# Designing a minibinder for TcrA

A glutamate projects from one helix of TcrA, a transcriptional regulatory protein from Planctomycetia, beside exposed leucines and a strand bearing a tyrosine. A 78-residue minibinder lays its first and third helices across this patch.

Target, possibly a single domain: MTQIFSPSTLLLVDDEPHIVSLLSTLIKRSFSDRIRLEVMTDPRQALARIEEGGLDILLTDLQMPLVSGLDLLRAARRRSIATEVIFLTGQSTQEALLEALENGASDYLLKPVNDHQQFVELIEQYHARQNRWRQALGDTWRRRKAPSETAL

Starting binder: MSWEEVEELYSKVQNIIEFLQKLKLSEENEKKLEELVEQLIDIIENADGKSPEEIYKEFMKIREELRELVKEVLKEKQ

Structure prediction before any mutation:
């Protein structure tokens, strides 16, 4: 049976236009319709978007004024334990990165993103993890609709 | 000090361990992580009768060593 997937929804949050432009281009070229890309440069908008739900992957700058990447991480975790949160970090922000990891960040990327293939492979890993979650839930949902004696 | 604070610290320790376990670590760093995990297990297995303050102090030691290990791993990646 051919699987029908909804795309992974990825929110990219970074207030540097050059980073947003580069990463958006890489994601669109490599994933096309497999990733539904949303882009925001205002972390307050990002926070409101996260609270709406439906995000599979959050890729966010770690240090932003007023609403930090840690604030976004906490909001994402309140909405769904399955949302993968990846931080972009560019400097001697080791304490902020350590705090993010302690609070459940899934991964990180160093800026500048010079290795485009490495970036694409990282996003592919997390996209694949989301599809495995969807398959597991789909299989469970189909089993519940079958008569109870057929559930295993 | 409360058991909630102890549990919060334990969660942070687990999160760092889970992150490190996703990575390909050098042989030296893999051994360091294994030792820290064993120490964490020992703390839990010997927790009966200890106060929250005692357990918190033991977890804090593990947390600091894990934070240092992350720093070392980050230097190796770049």
């Amino acid at each position: 049976m051919t699987q029908i997937f909804s795309p992974s929804t990825l929110l990219l949050v970074d207030d540097e236009p050059h980073i947003v432009s580069l990463l958006s281009t890489l994601i669109k070229r490599s994933f096309s319709d497999r990733i539904r890309l949303e882009v925001m440069t205002d972390p307050r908008q990002a926070l409101a978007r996260i609270e709406e739900g439906g995000l599979d992957i959050l890729l966010t700058d770690l240090q932003m004024p007023l609403v930090s990447g840690l604030d976004l991480l906490r909001a994402a975790r309140r909405r769904s334990i399955a949302t993968e949160v990846i931080f972009l970090t560019g400097q001697s922000t080791q304490e902020a990165l350590l705090e993010a990891l302690e609070n459940g960040a899934s991964d990180y990327l160093l800026k500048p993103v010079n290795d485009h293939q490495q970036f694409v492979e990282l996003i592919e890993q997390y996209h694949a993890r989301q599809n495995r979650w969807r398959q597991a839930l789909g299989d469970t949902w189909r089993r519940r609709k079958a008569p109870s004696e057929t559930a295993l | 000090m409360s058991w909630e604070e102890v549990e919060e610290l334990y969660s942070k320790v687990q999160n760092i361990i889970e992150f490190l376990q996703k990575l390909k670590l050098s042989e030296e760093n893999e051994k360091k992580l294994e030792e820290l995990v064993e120490q964490l297990i020992d703390i839990i297995e010997n927790a009966d009768g200890k106060s929250p303050e005692e357990i918190y102090k033991e977890f804090m030691k593990i947390r600091e060593e894990l934070r240092e290990l992350v720093k070392e791993v980050l230097k190796e990646k770049q």

All structures and outcomes here are model predictions, and experiments might show otherwise. Each design makes substitutions in the best binder so far and is compared with it.

## Design 1

What is the outcome of K to H at position 12, V to P at 70 and K to L at 71?

A large predicted reduction in binding. Originally these residues touch target E102, L98 and Q94; now no reliable pose emerges. Proline may disrupt helix 3, though its effect is not isolated.

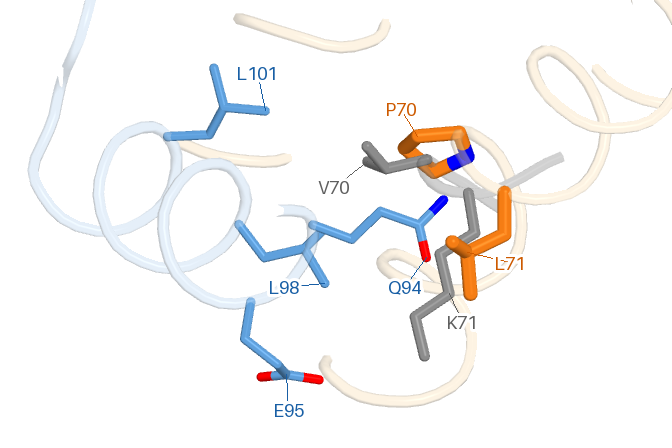
V70P and K71L overlaid on the earlier pose near target Q94, E95, L98 and L101, with old side chains gray, new ones orange and target residues blue. Dashes in these pictures mark polar contacts in a single prediction; a bond that most other predictions lack is treated as absent in the text.

## Design 2

What do F to L at position 19 and K to L at 77 do?

They severely impair predicted binding. F19 rests on target L101, while K77 only grazes target Y108. The variant cannot be placed confidently, leaving the cause unclear.

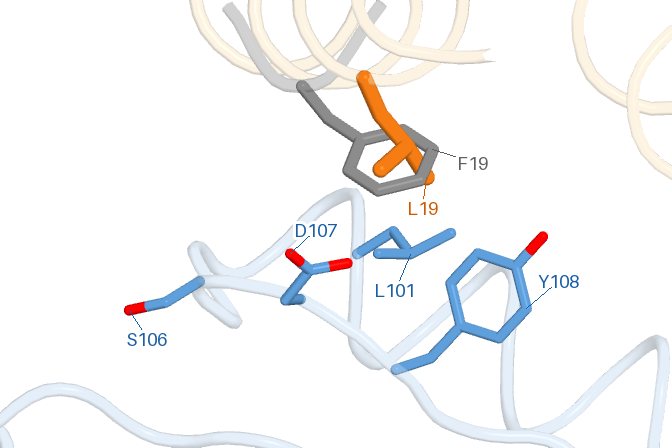
F19L beside target L101 and Y108.

## Design 3

Should we expect improvement from K to R at positions 12 and 71, with R to I at 63?

No, expect a steep decline. The model finds no convincing pose. Both lysine replacements keep their charge, but isoleucine cannot reproduce R63's salt bridge to target E102, a possible cause.

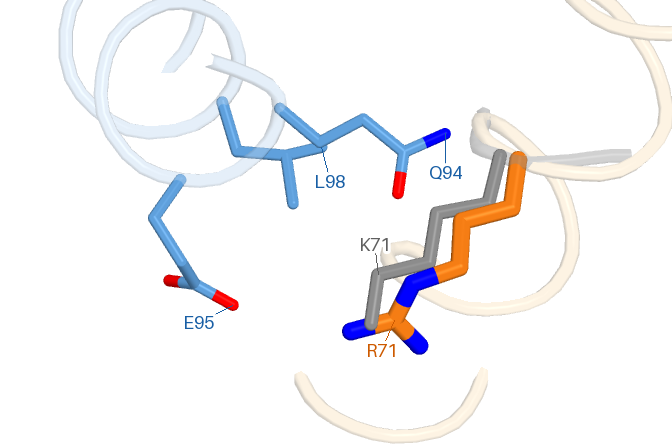
K71R overlaid on the earlier pose near target Q94, E95 and L98.

## Design 4

Is R to K at position 63, with R to I at 67, an upgrade or a downgrade?

A major predicted downgrade, with the pose again uncertain. Both arginines pair with target E102, and R67 also reaches target E95 and L98. Isoleucine could suit the leucine but offers the glutamates no charge.

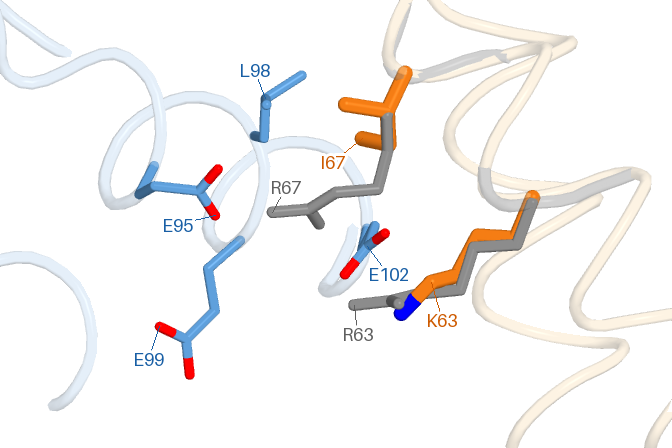
R63K and R67I overlaid on the earlier pose near target E95, L98 and E102.

## Design 5

What follows from F to V at position 19, L to R at 23 and K to Q at 77?

A predicted improvement, and all three carry forward. The pose shifts, and the smaller V19 touches target Y108 as well as L101. Where L23 had no lasting contact, R23 reaches from its loop to pair with target D107, lie against Y108 and hydrogen-bond to its backbone. Q77 hydrogen-bonds to Y108 too. This fuller engagement of the strand probably explains the gain.

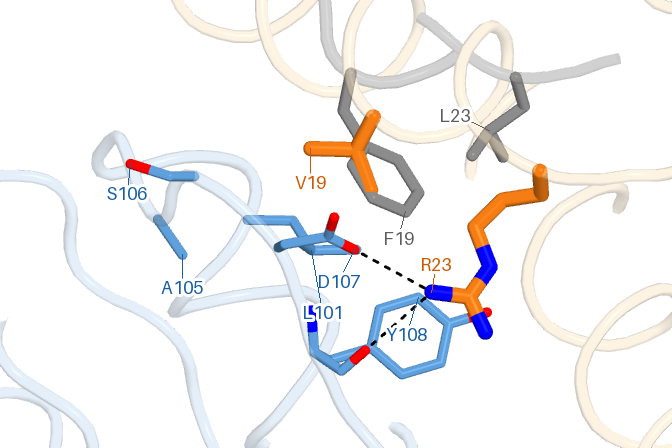
F19V and L23R beside target L101, D107 and Y108.

## Design 6

How do K to R at position 12 and K to E at 22 affect binding?

They leave predicted binding about unchanged and are not kept. R12 adds salt bridges to target E99 and E102. E22 turns a like-charge encounter with target R129 into a salt bridge, but gives up hydrogen bonds to target Y126 and the S106 backbone. Gains and losses may cancel.

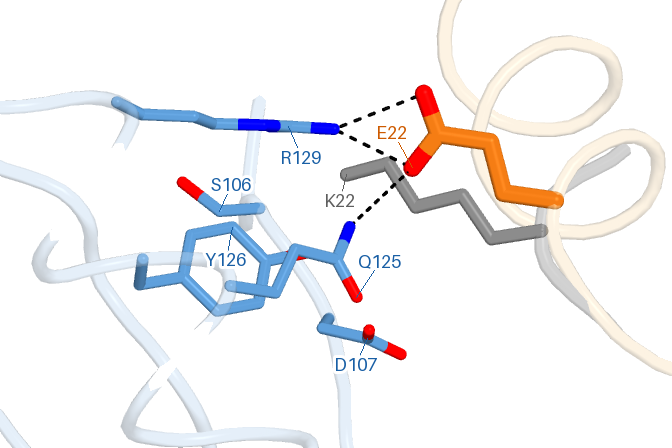
K22E near target S106, Y126 and R129.

## Design 7

Would K to R at position 22 and L to I at 74 improve the binder?

Yes, improvement is expected, and this becomes the best design so far. R22 keeps lysine's hydrogen bonds and its proximity to target R129. Position 74, on helix 3, moves from target Q94 and L97 to L110 while retaining Y108; V19 loses Y108. Branched isoleucine may fit the strand better, but neither substitution is tested alone.

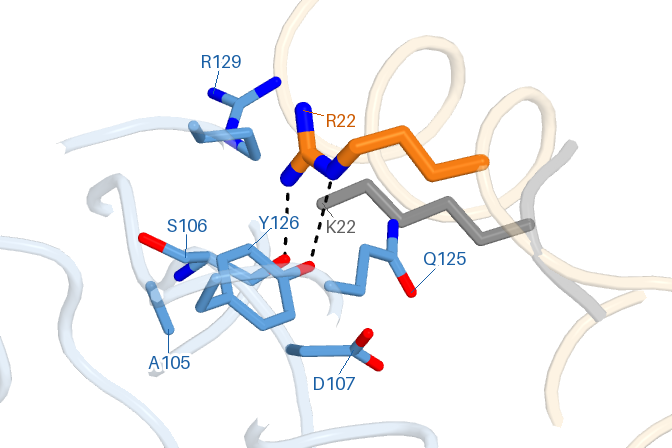
K22R near target S106, Y126 and R129.

## Design 8

Is I to L at position 16, with V to I at 70, a step up or down?

Neither; the prediction is a sideways move, and it is not adopted. Position 16 still meets target L101 and E102, and position 70 still covers L98 and L101, as suits similar hydrophobic side chains. R22 loses its bond to target Y126.

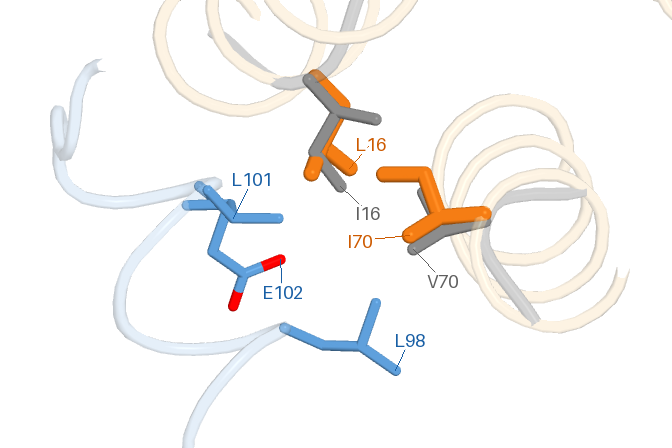
I16L and V70I against target L98, L101 and E102.

## Design 9

What results from E to Q at position 30 and K to A at 71?

A predicted reduction. Position 30 stays off the interface. In the best design so far, K71 forms a salt bridge with target E95, whereas short, uncharged alanine merely brushes target Q94. The lost pairing is the likelier cause.

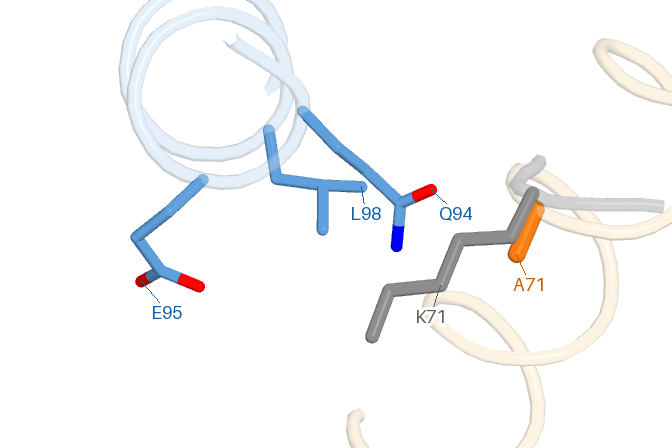
K71A near target Q94, E95 and L98.

## Design 10

What do Q to L at position 14, E to D at 58 and K to A at 71 do?

They sharply impair predicted binding. Positions 14 and 58 make no stable target contact, and A71 again forfeits target E95. Binder N15 and R67 also lose target E102, with N15 bonding instead to the backbone of target L101 and A105. That rearrangement may deepen the loss.

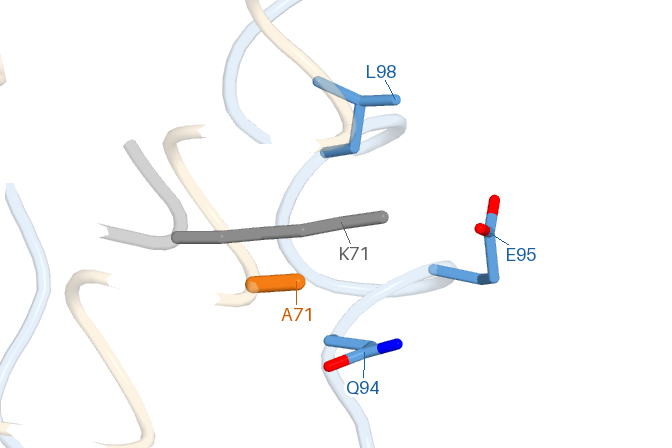
K71A beside target Q94, E95 and L98.

## Design 11

Should R to P at position 23, R to E at 63 and Q to F at 77 help?

No, expect a large decline, with no trustworthy pose. Proline cannot pair with target D107, phenylalanine cannot make glutamine's hydrogen bond to target Y108, and E63 would face a like charge in target E102. Any could contribute.

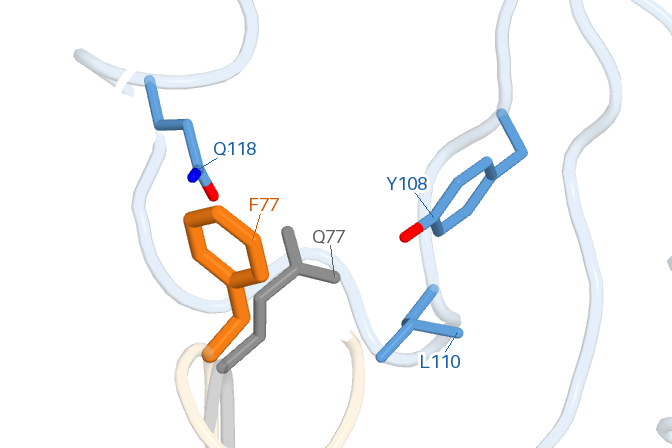
Q77F overlaid on the earlier pose near target Y108 and L110.

## Design 12

Is Y to K at position 10, with V to I at 70, an upgrade or a downgrade?

A large predicted downgrade. Position 10 has no regular partner, while position 70 keeps target L98 but loses L101. Binder N15 and R67 again release target E102. Since design 8 tolerates I70, isoleucine alone is a poor explanation.

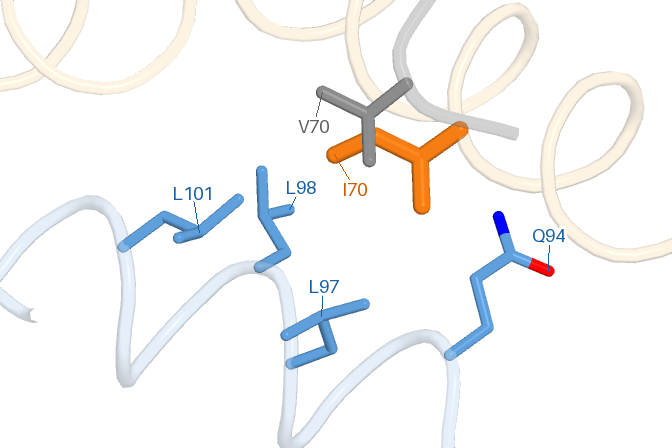
V70I near target L98 and L101.

## Design 13

What is the outcome of I to V at position 16 and Q to K at 77?

A predicted reduction. V16 keeps target L101 and E102, but K77 drops the hydrogen bond to target Y108 and scarcely reaches L110. Binder N15 leaves target E102, and V70 leaves L101. Neutral glutamine may suit the tyrosine better, though smaller V16 could also matter.

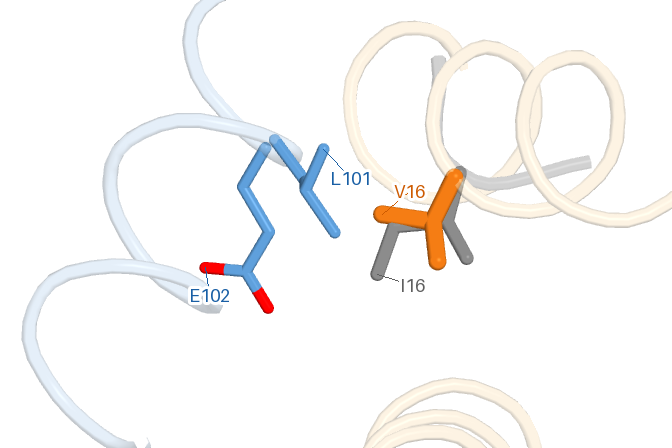
I16V against target L101 and E102.

## Design 14

How do Y to K at position 10, P to A at 52 and E to M at 64 affect binding?

Predicted binding stays about the same, and none is kept. K10 just grazes target L152, and the other positions remain off the interface. K10 is tolerated here, so design 12's decline lacks a simple explanation.

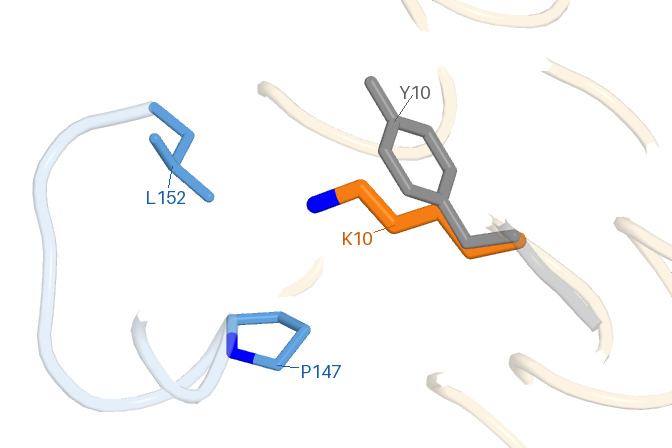
Y10K near target P147 and L152, with the old binder overlaid on the new pose.

## Design 15

Should we expect gains from R to I at position 22, R to H at 63 and R to K at 67?

No, expect a steep decline. I22 trades hydrogen bonds for packing on target D107, H63 holds target E102 by a hydrogen bond instead of a salt bridge, and K67 retains only target L98. The pose shifts, and I74 leaves the strand. The lost charge pairs probably contribute.

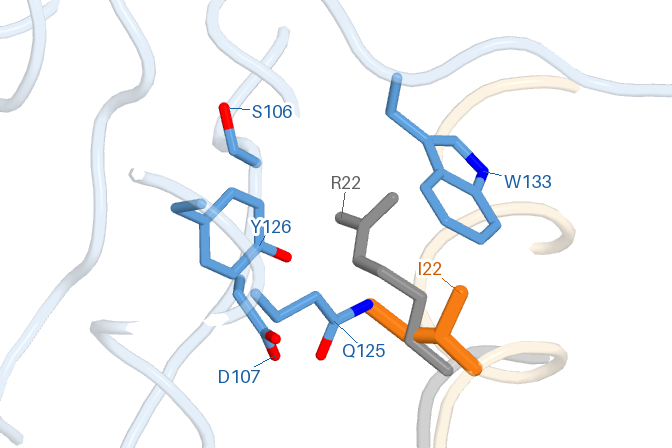
R22I near target S106, D107 and Y126, with the old binder overlaid on the new pose.

## Design 16

Is R to K at position 63, with R to T at 67, better or worse?

Far worse, by prediction. K63 preserves the salt bridge to target E102, but short T67 touches L98 without reaching either glutamate. Binder N15 and I16 also lose E102. Position 67 is the stronger suspect.

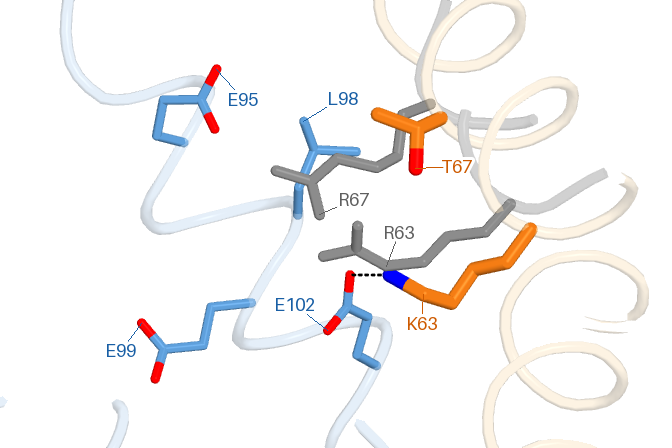
R63K and R67T near target E95, L98 and E102.

## Design 17

What follows from K to D at position 12 and I to V at 74?

A large predicted reduction, without a dependable pose. Aspartate may repel target E102, which K12 rests against, and valine may be too short to fill isoleucine's place on target Y108 and L110.

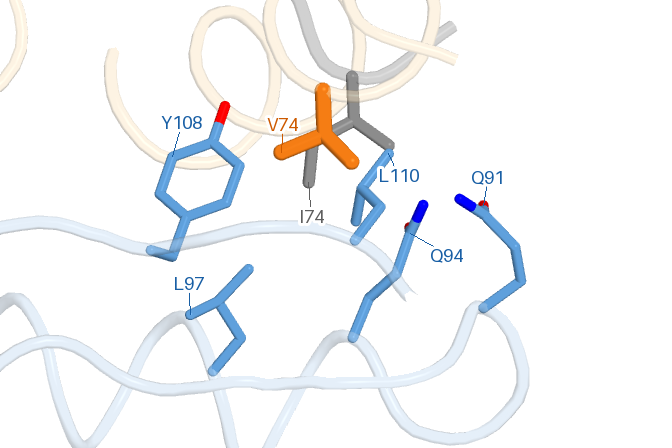
I74V overlaid on the earlier pose near target Y108 and L110.

## Design 18

What do R to K at position 67, V to L at 70 and Q to E at 78 do?

They greatly impair predicted binding. L70 keeps target L98 and L101, and E78 keeps target Q91. K67, although positive, loses both glutamate bridges, suggesting that arginine's longer, forked side chain is needed to span them.

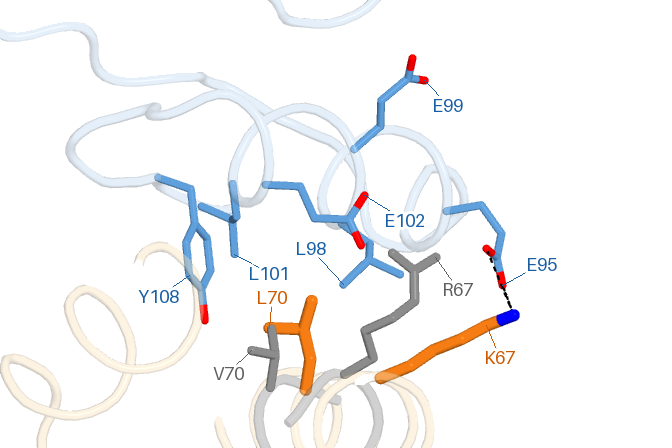
R67K and V70L near target E95, L98, L101 and E102.

## What this target wants

Design 7 is the best overall, with V19, R22, R23, I74 and Q77 as its changes from the start. Its interface is modelled confidently, and its predicted binding is far better than the starting binder's.

Final binder: MSWEEVEELYSKVQNIIEVLQRRKLSEENEKKLEELVEQLIDIIENADGKSPEEIYKEFMKIREELRELVKEVIKEQQ

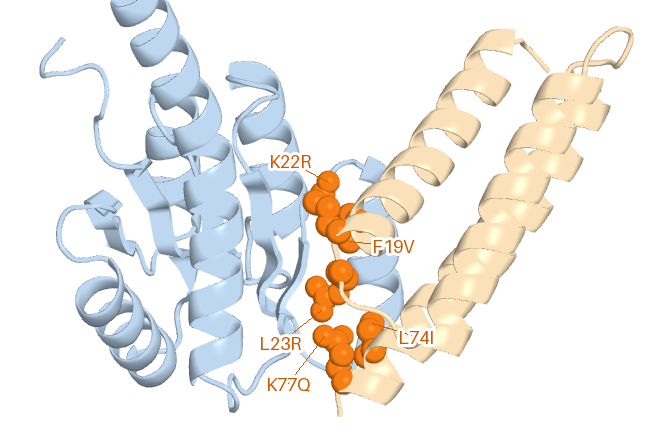
The final complex, with the target pale blue, the binder pale orange and side chains differing from the start as orange spheres.

The predictions favor positive side chains facing target E95 and E102: arginine at binder position 67 especially, supported by R63 and K71, with K12 and N15 also against E102. They favor aliphatic residues at binder positions 16, 19 and 70 over target L98 and L101. Along the target's S106 to L110 stretch, they favor hydrogen-bonding R22, R23 paired with D107, hydrophobic I74 and neutral, polar Q77.

They argue against replacing R67, even with lysine, shortening K71, placing acids near target E102, or putting proline in the interface. Because substitutions always come in groups, these preferences remain inferences.